# Side-chain swaps in a nanobody against phosphocarrier protein NPr

The target, NPr from Alphaproteobacteria: MQDTYSERFEIINEKGLHARAAAKLVETVERYDATAEIFKDGLQACGNSIMGLLMLAASRGTFIDVNTNGNQAKDLSEAIGVLIAARFGEDF

The starting nanobody: QLQLVESGGGLVQAGGSLRLSCTASGSPRYMGWFRQGPGKEREFVAVIASSTGISYYVDSVKGRFTISRDNAKNTLYLQMNSLKSEDTAVYYCAAMEGVVIDGIYWGKGTRVTVSS

The site on the target spans a strand running from Tyr5 to Glu10, a helix from Lys74 to Ala86, and nearby loop residues such as Ile12 and Arg60. Numbering is sequential along each chain, with no antibody scheme applied.

Every structure and outcome here comes from computer modelling, with nothing measured at the bench. Each step alters the working design, the best so far, and is judged against it.

## Step 1: Ser50Met/Gly98Arg

Problem: Neither Ser50 nor Gly98 of the binder makes steady contact with the target. Do longer side chains matter here?

Solution: The pair brings a predicted gain and enters the working design. Neither new residue finds a lasting partner, and binder Val99 loses contact with target Ile12, so the contacts do not explain the result.

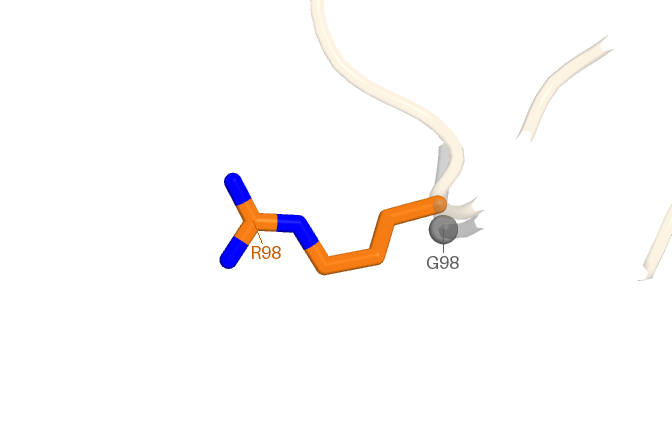
Gly98Arg, with the old side chain gray and the new one orange; target residues, blue in these close-ups, are too distant to appear. Each close-up shows one of several predicted models, with close polar atoms joined by dashes; only those that persist from model to model count as bonds in the text.

## Step 2: Ser55Trp/Ile101Asn

Problem: Binder Ser55 grazes target Val82. Ile101 rests against target Glu10, Ile12 and Arg60, with a backbone hydrogen bond to Glu10. What follows from enlarging the first and making the second polar?

Solution: The calculation shows little difference, and the working design stays. Trp55 still only grazes Val82, while Asn101 keeps the backbone bond without the packing, which suggests that packing is dispensable.

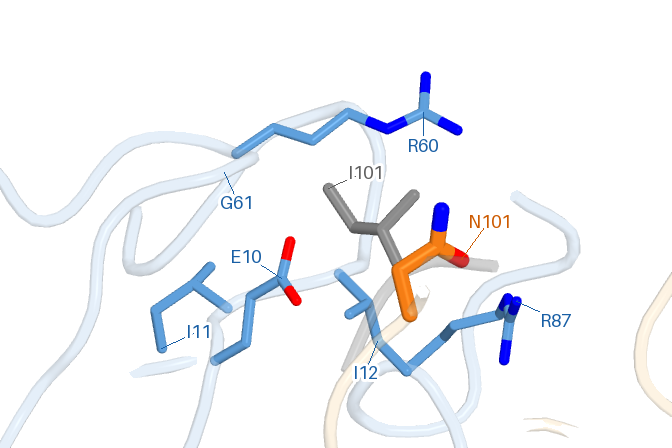
Ile101Asn, with target residues including Glu10, Ile12 and Arg60.

## Step 3: Tyr56Arg

Problem: Binder Tyr56 hydrogen-bonds to target Lys24 and lies against Leu83, Ala86 and Gly89. Can arginine stand in?

Solution: It underperforms in silico and is dropped. Arg56 still reaches Leu83 and Ala86, but loses Lys24 and Gly89 and sits near target Arg31. Repulsion between the positive charges probably adds to the cost of losing the ring.

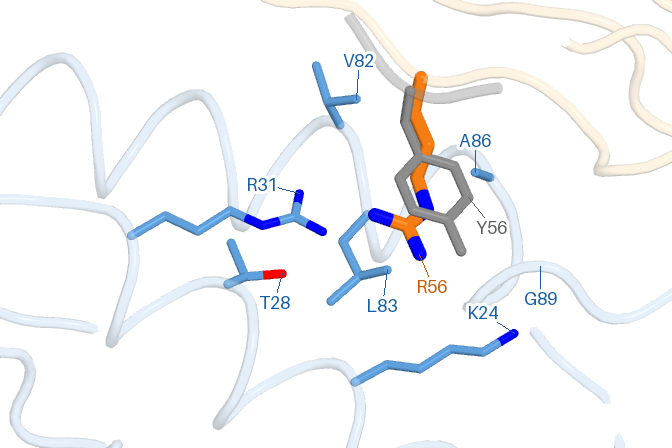
Tyr56Arg among target residues including Lys24, Arg31, Leu83 and Ala86.

## Step 4: Val100Gly

Problem: Binder Val100 leans on target Glu10 and Phe63. What happens without its side chain?

Solution: Glycine is favored by the calculation and carried forward. It only brushes target Glu10 and Ile12, but binder Arg29 and Tyr30 gain hydrogen bonds to target Tyr5 and Glu7, respectively. Binder Ile101 shifts onto target Arg8, giving up Ile12 and its backbone bond to Glu10. A smaller, more flexible residue may let the interface settle differently.

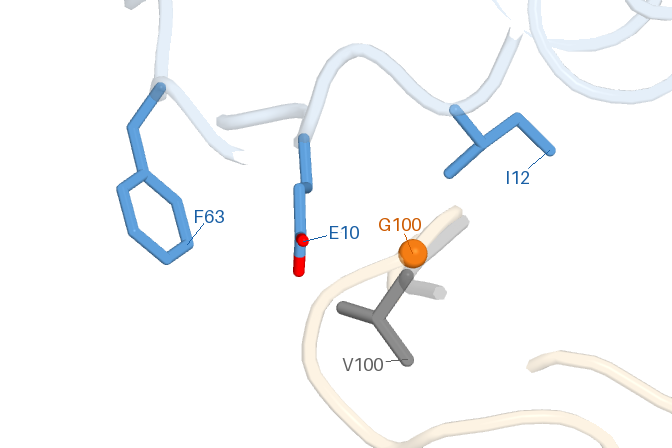
Val100Gly beside target Glu10, Ile12 and Phe63.

## Step 5: Val99Leu

Problem: Binder Val99 nestles against target Phe9, Ile84 and Ala85, and its backbone hydrogen-bonds to that of Glu10. How does a slightly larger side chain fare?

Solution: The result is a predicted loss, so valine stays. Leu99 keeps the hydrophobic contacts but not the backbone bond, and binder Arg29, Tyr30 and Ser51 also lose hydrogen bonds. The extra bulk may push the loop off the target strand.

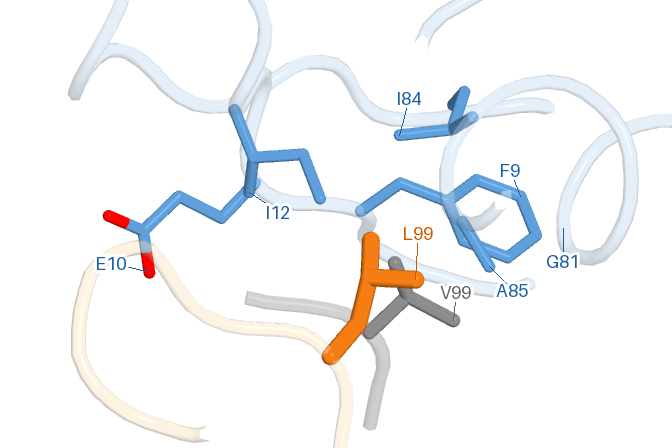
Val99Leu, with target residues including Phe9, Glu10, Ile84 and Ala85.

## Step 6: Arg29Tyr/Ile101Leu

Problem: Binder Arg29 forms salt bridges with target Glu7 and Glu78 and a hydrogen bond to Tyr5. Ile101 touches target Arg8, Phe9 and Phe63. What do tyrosine and leucine do in their places?

Solution: The pair is strongly disfavored and discarded. The model cannot place this binder reliably, leaving no contacts to read. Losing the charge at 29 is a plausible cause, though the swaps are not separated.

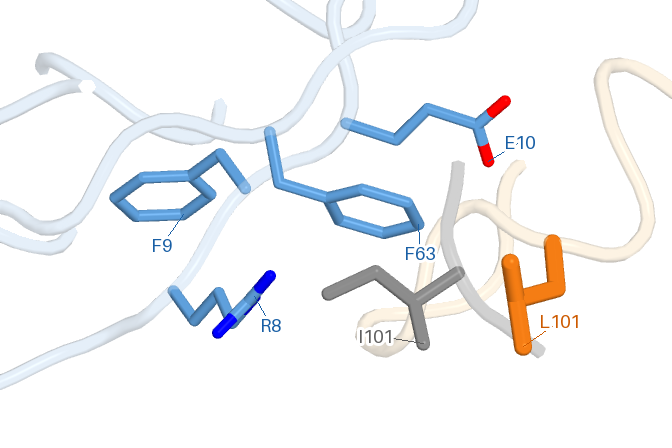
Ile101Leu, with target Arg8, Phe9, Glu10 and Phe63.

## Step 7: Tyr30Phe/Ser51Pro

Problem: Binder Tyr30 hydrogen-bonds to target Glu7 and covers Glu78, Gly81 and Val82, while Ser51 hydrogen-bonds to target Lys74. What is the effect of removing both hydroxyls?

Solution: A large predicted loss rules the pair out. Phe30 still covers Gly81 and Val82, and Pro51 meets Glu78, but both hydrogen bonds vanish. Either loss could matter, as could proline's rigid backbone.

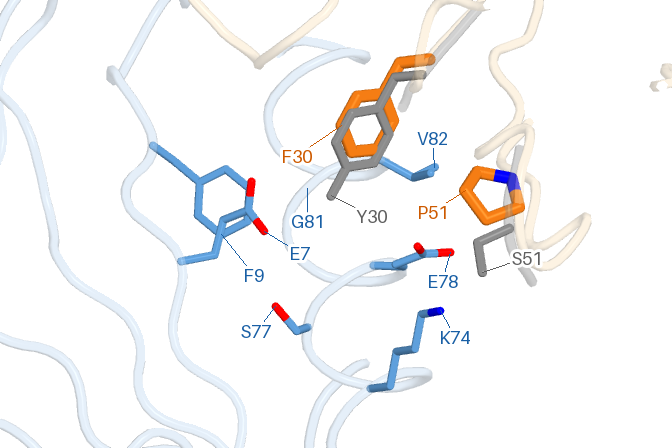
Tyr30Phe/Ser51Pro, with target residues including Glu7, Lys74, Glu78 and Val82.

## Step 8: Val47Ile/Ser55Val

Problem: Binder Val47 sits against target Val82, which Ser55 only skims. Does more hydrophobic bulk change anything?

Solution: The variant comes out about level in silico and is not adopted. Ile47 and Val55 repeat the old contacts, so the added carbon apparently finds nothing more to cover.

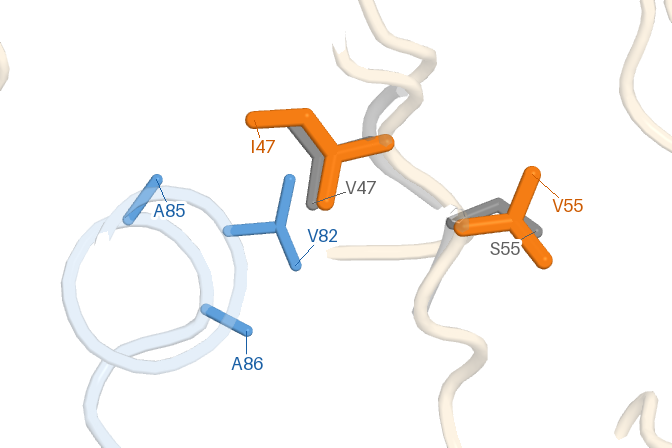
Val47Ile/Ser55Val near target Val82, Ala85 and Ala86.

## Step 9: Ala49Ser/Ser55Thr

Problem: Binder Ala49 abuts target Glu78, and Ser55 lies at the edge of target Val82. What comes of adding a hydroxyl to one and a methyl to the other?

Solution: This variant underperforms badly in silico and is set aside. Thr55 remains peripheral. Ser49 and binder Tyr30 now hydrogen-bond to Glu78, while the bonds from Tyr30 to target Glu7 and from Ser51 to target Lys74 disappear. New hydrogen bonds may be displacing more useful ones.

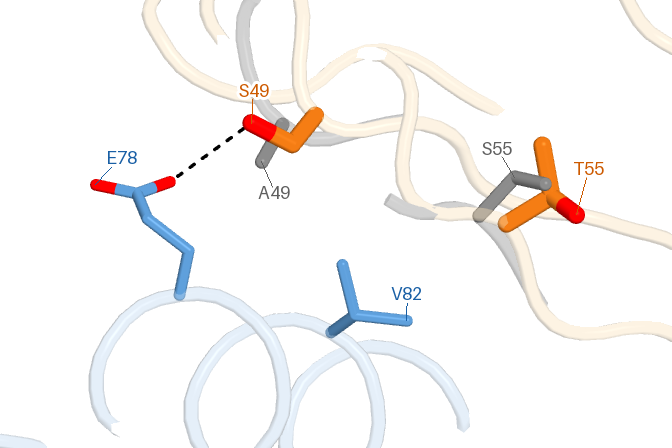
Ala49Ser/Ser55Thr beside target Glu78 and Val82.

## Step 10: Arg29Lys/Ile101Glu

Problem: Binder Arg29 engages target Tyr5, Glu7 and Glu78, and Ile101 lies on target Arg8, Phe9 and Phe63. How do a different base and a new acid compare?

Solution: Together they outperform the working design in silico and become part of it. Lys29 keeps Tyr5 and Glu7 but releases Glu78. Glu101 forms a salt bridge with target Arg60, touches Ile12 and makes a backbone hydrogen bond to Glu10. These may outweigh Glu10's nearby negative charge, although neither swap can be credited alone.

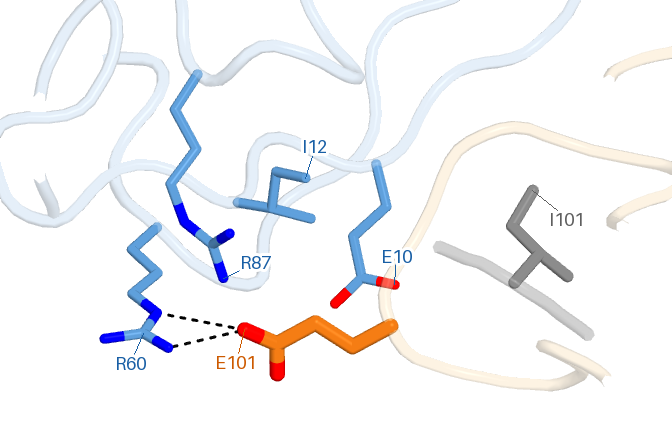
Ile101Glu, with the old binder laid onto the new pose, near target Glu10, Ile12, Arg60 and Arg87.

## Step 11: Lys29Val

Problem: Binder Lys29 has a hydrogen bond to target Tyr5 and a salt bridge with Glu7. Will a compact hydrophobic residue serve?

Solution: The calculation strongly disfavors valine, and lysine stays. No trustworthy pose emerges, probably because valine can supply neither polar interaction.

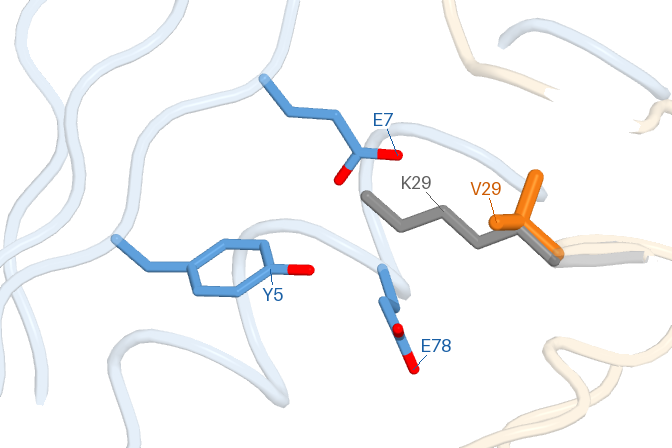
Lys29Val laid onto the earlier design's pose, with target Tyr5, Glu7 and Glu78.

## Step 12: Lys29Trp

Problem: Tryptophan is large and can donate a hydrogen bond. Can it take over binder Lys29's contacts with target Tyr5 and Glu7?

Solution: The predicted loss is large, and the swap is rejected. Again the binder's placement is uncertain. Size seems no substitute for positive charge beside this acidic patch.

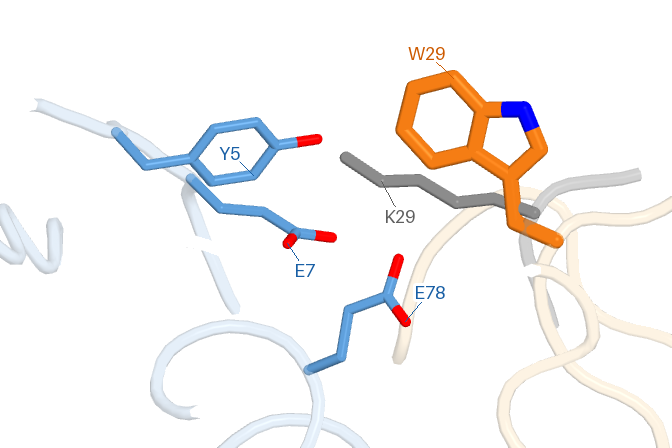
Lys29Trp, with target Tyr5, Glu7 and Glu78.

## Step 13: Tyr30Asn/Tyr56Met

Problem: Binder Tyr30 bonds to target Glu7 and covers Glu78, Gly81 and Val82. Tyr56 covers target Val82, Leu83, Ala86 and Gly89. What happens when both rings go?

Solution: The variant falls far behind in silico and is dropped. The binder adopts another pose, with Asn30 at target Leu43 and Gln44, and Met56 on target Ala57. One or both rings likely help seat it on the helix.

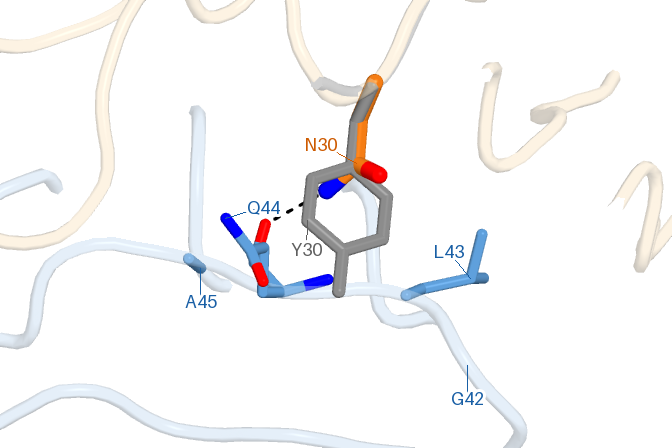
Tyr30Asn, with the old binder laid onto the new pose, near target Gly42, Leu43, Gln44 and Ala45.

## Step 14: Ser55Thr

Problem: Binder Ser55 makes glancing contact with target Val82. What does threonine do by itself?

Solution: The prediction is essentially unchanged, so serine stays. Thr55 is just as peripheral, though binder Thr52 and Arg98 pick up target Lys74 and Phe63, respectively. This points to Ala49Ser as the trouble in step 9, although the working design has since changed.

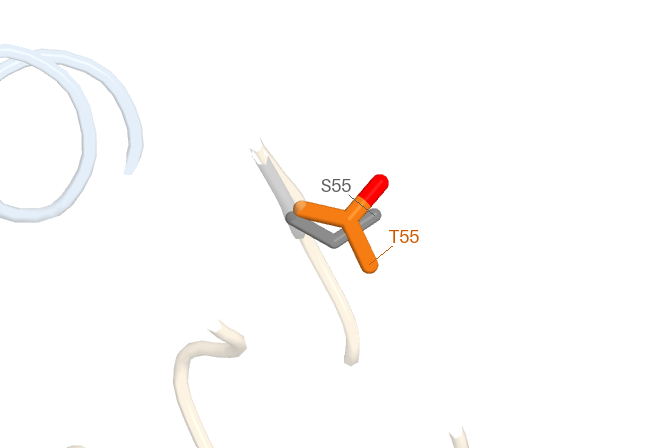
Ser55Thr, with no target residue near enough to draw.

## Step 15: Ile54Leu

Problem: Binder Ile54 fits against target Tyr32, Asp75 and Ala79. Is its isomer interchangeable with it?

Solution: Leucine is heavily disfavored by the calculation and is not kept. The model finds no dependable arrangement for the complex. Since size and hydrophobicity hardly change, the position of the branch probably matters.

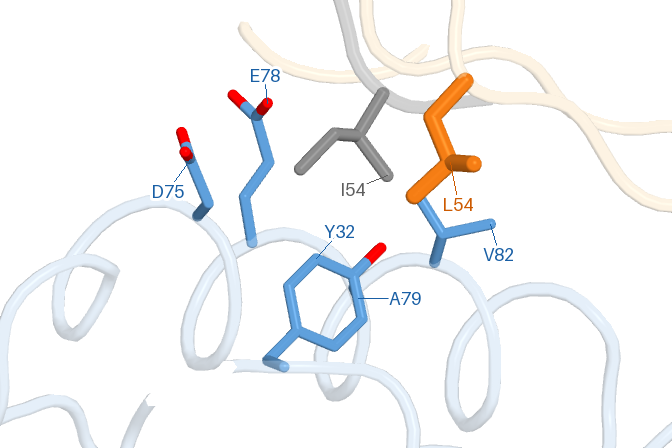
Ile54Leu, with target residues including Tyr32, Asp75 and Ala79.

## Step 16: Ala49Thr/Glu101Tyr

Problem: Binder Ala49 touches target Glu78, while Glu101 pairs with target Arg60 and contacts Glu10 and Ile12. How do larger, neutral residues fare?

Solution: They bring a steep predicted loss and are discarded. With no reliable pose to inspect, crowding at 49 and a missing salt bridge at 101 both remain possible causes.

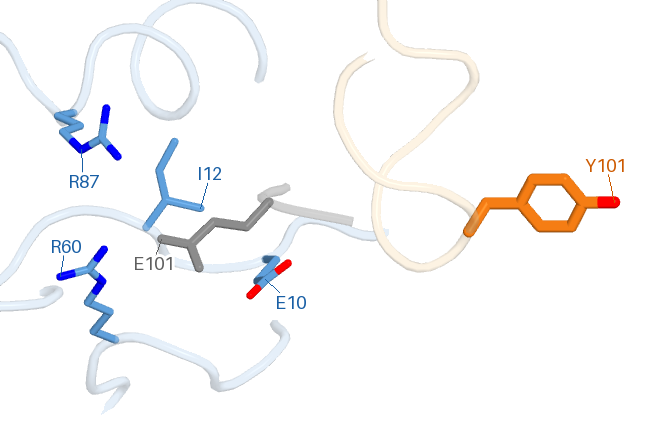
Glu101Tyr laid onto the earlier design's pose, with target Glu10, Ile12, Arg60 and Arg87.

## Step 17: Lys29Leu/Glu101Ile

Problem: Binder Lys29 and Glu101 form salt bridges with target Glu7 and Arg60, respectively. What if both become hydrophobic?

Solution: The pair greatly underperforms in silico, so both charges stay. Leu29 scarcely reaches Glu7, and Ile101 holds target Glu10 and Ile12 but not Arg60. Earlier working designs carry isoleucine at 101, making position 29 the likelier main cause.

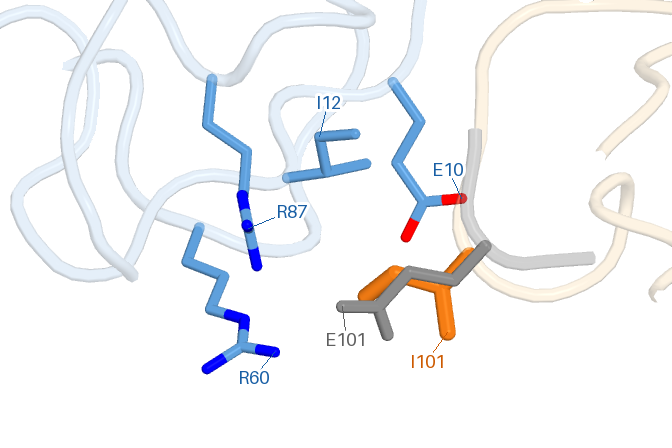
Glu101Ile, with target Glu10, Ile12, Arg60 and Arg87.

## Step 18: Arg98Gly/Glu101Ser

Problem: Binder Arg98 lies against target Arg8 despite their like charges, and Glu101 engages target Glu10, Ile12 and Arg60. What does trimming both do?

Solution: The calculation disfavors it sharply, and the working design stands. Gly98 has no stable partner, and Ser101 merely brushes Glu10. Any relief from repulsion seems outweighed by lost contacts, though each swap's share is unknown.

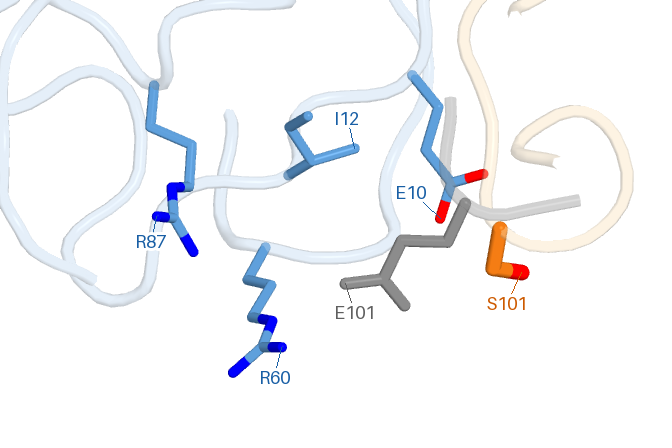
Glu101Ser, with target Glu10, Ile12, Arg60 and Arg87.

## Step 19: Arg98Lys/Gly100Arg

Problem: Binder Arg98 contacts target Arg8, and Gly100 lightly touches target Glu10 and Ile12. How does a more basic loop compare?

Solution: It gives a predicted loss and is not adopted. Lys98 leaves Arg8, Arg100 settles on target Phe63, and binder Tyr30 and Tyr56 lose some packing. This fits step 4's preference for glycine at 100, but the swap at 98 may contribute.

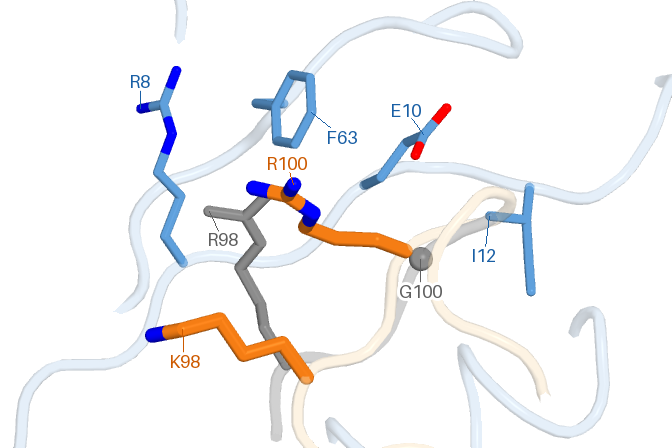
Arg98Lys/Gly100Arg near target Arg8, Glu10, Ile12 and Phe63.

## The resulting design: Arg29Lys/Ser50Met/Gly98Arg/Val100Gly/Ile101Glu

The best design overall is that of step 10, which far outperforms the start in silico and has a confidently modelled interface.

Its sequence: QLQLVESGGGLVQAGGSLRLSCTASGSPKYMGWFRQGPGKEREFVAVIAMSTGISYYVDSVKGRFTISRDNAKNTLYLQMNSLKSEDTAVYYCAAMERVGEDGIYWGKGTRVTVSS

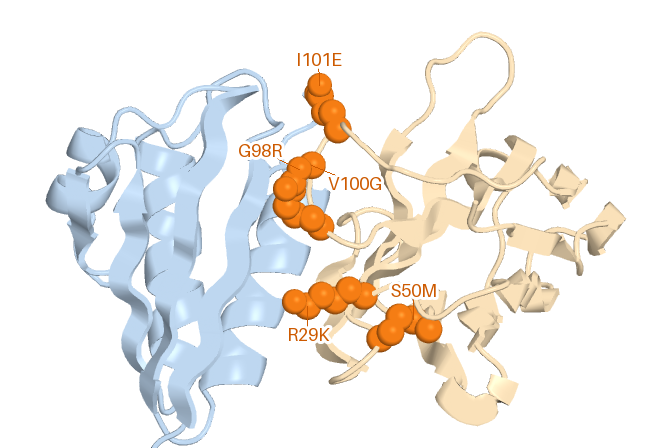
The whole final complex, with the target pale blue, the binder pale orange and side chains that differ from the start as orange spheres.

## What this target wants from a binder

Along the target strand, the predictions favor a positive residue at binder position 29 facing target Glu7, and valine over leucine at 99, where the backbones pair. Glutamate at 101, which reaches target Arg60, is favored together with Lys29, and glycine is preferred at 100.

Along the helix, they favor keeping the binder's tyrosines at 30 and 56, isoleucine at 54, and probably small Ala49 and hydrogen-bonding Ser51. Met50 and Arg98 are supported only as a pair. Position 55 appears tolerant, and 47 accepts isoleucine.

The calculations argue against uncharged residues at 29, a positive charge at 56 near target Arg31, and added bulk at 49, 99 or 100. At closely fitted positions, even a conservative swap can carry a large predicted cost.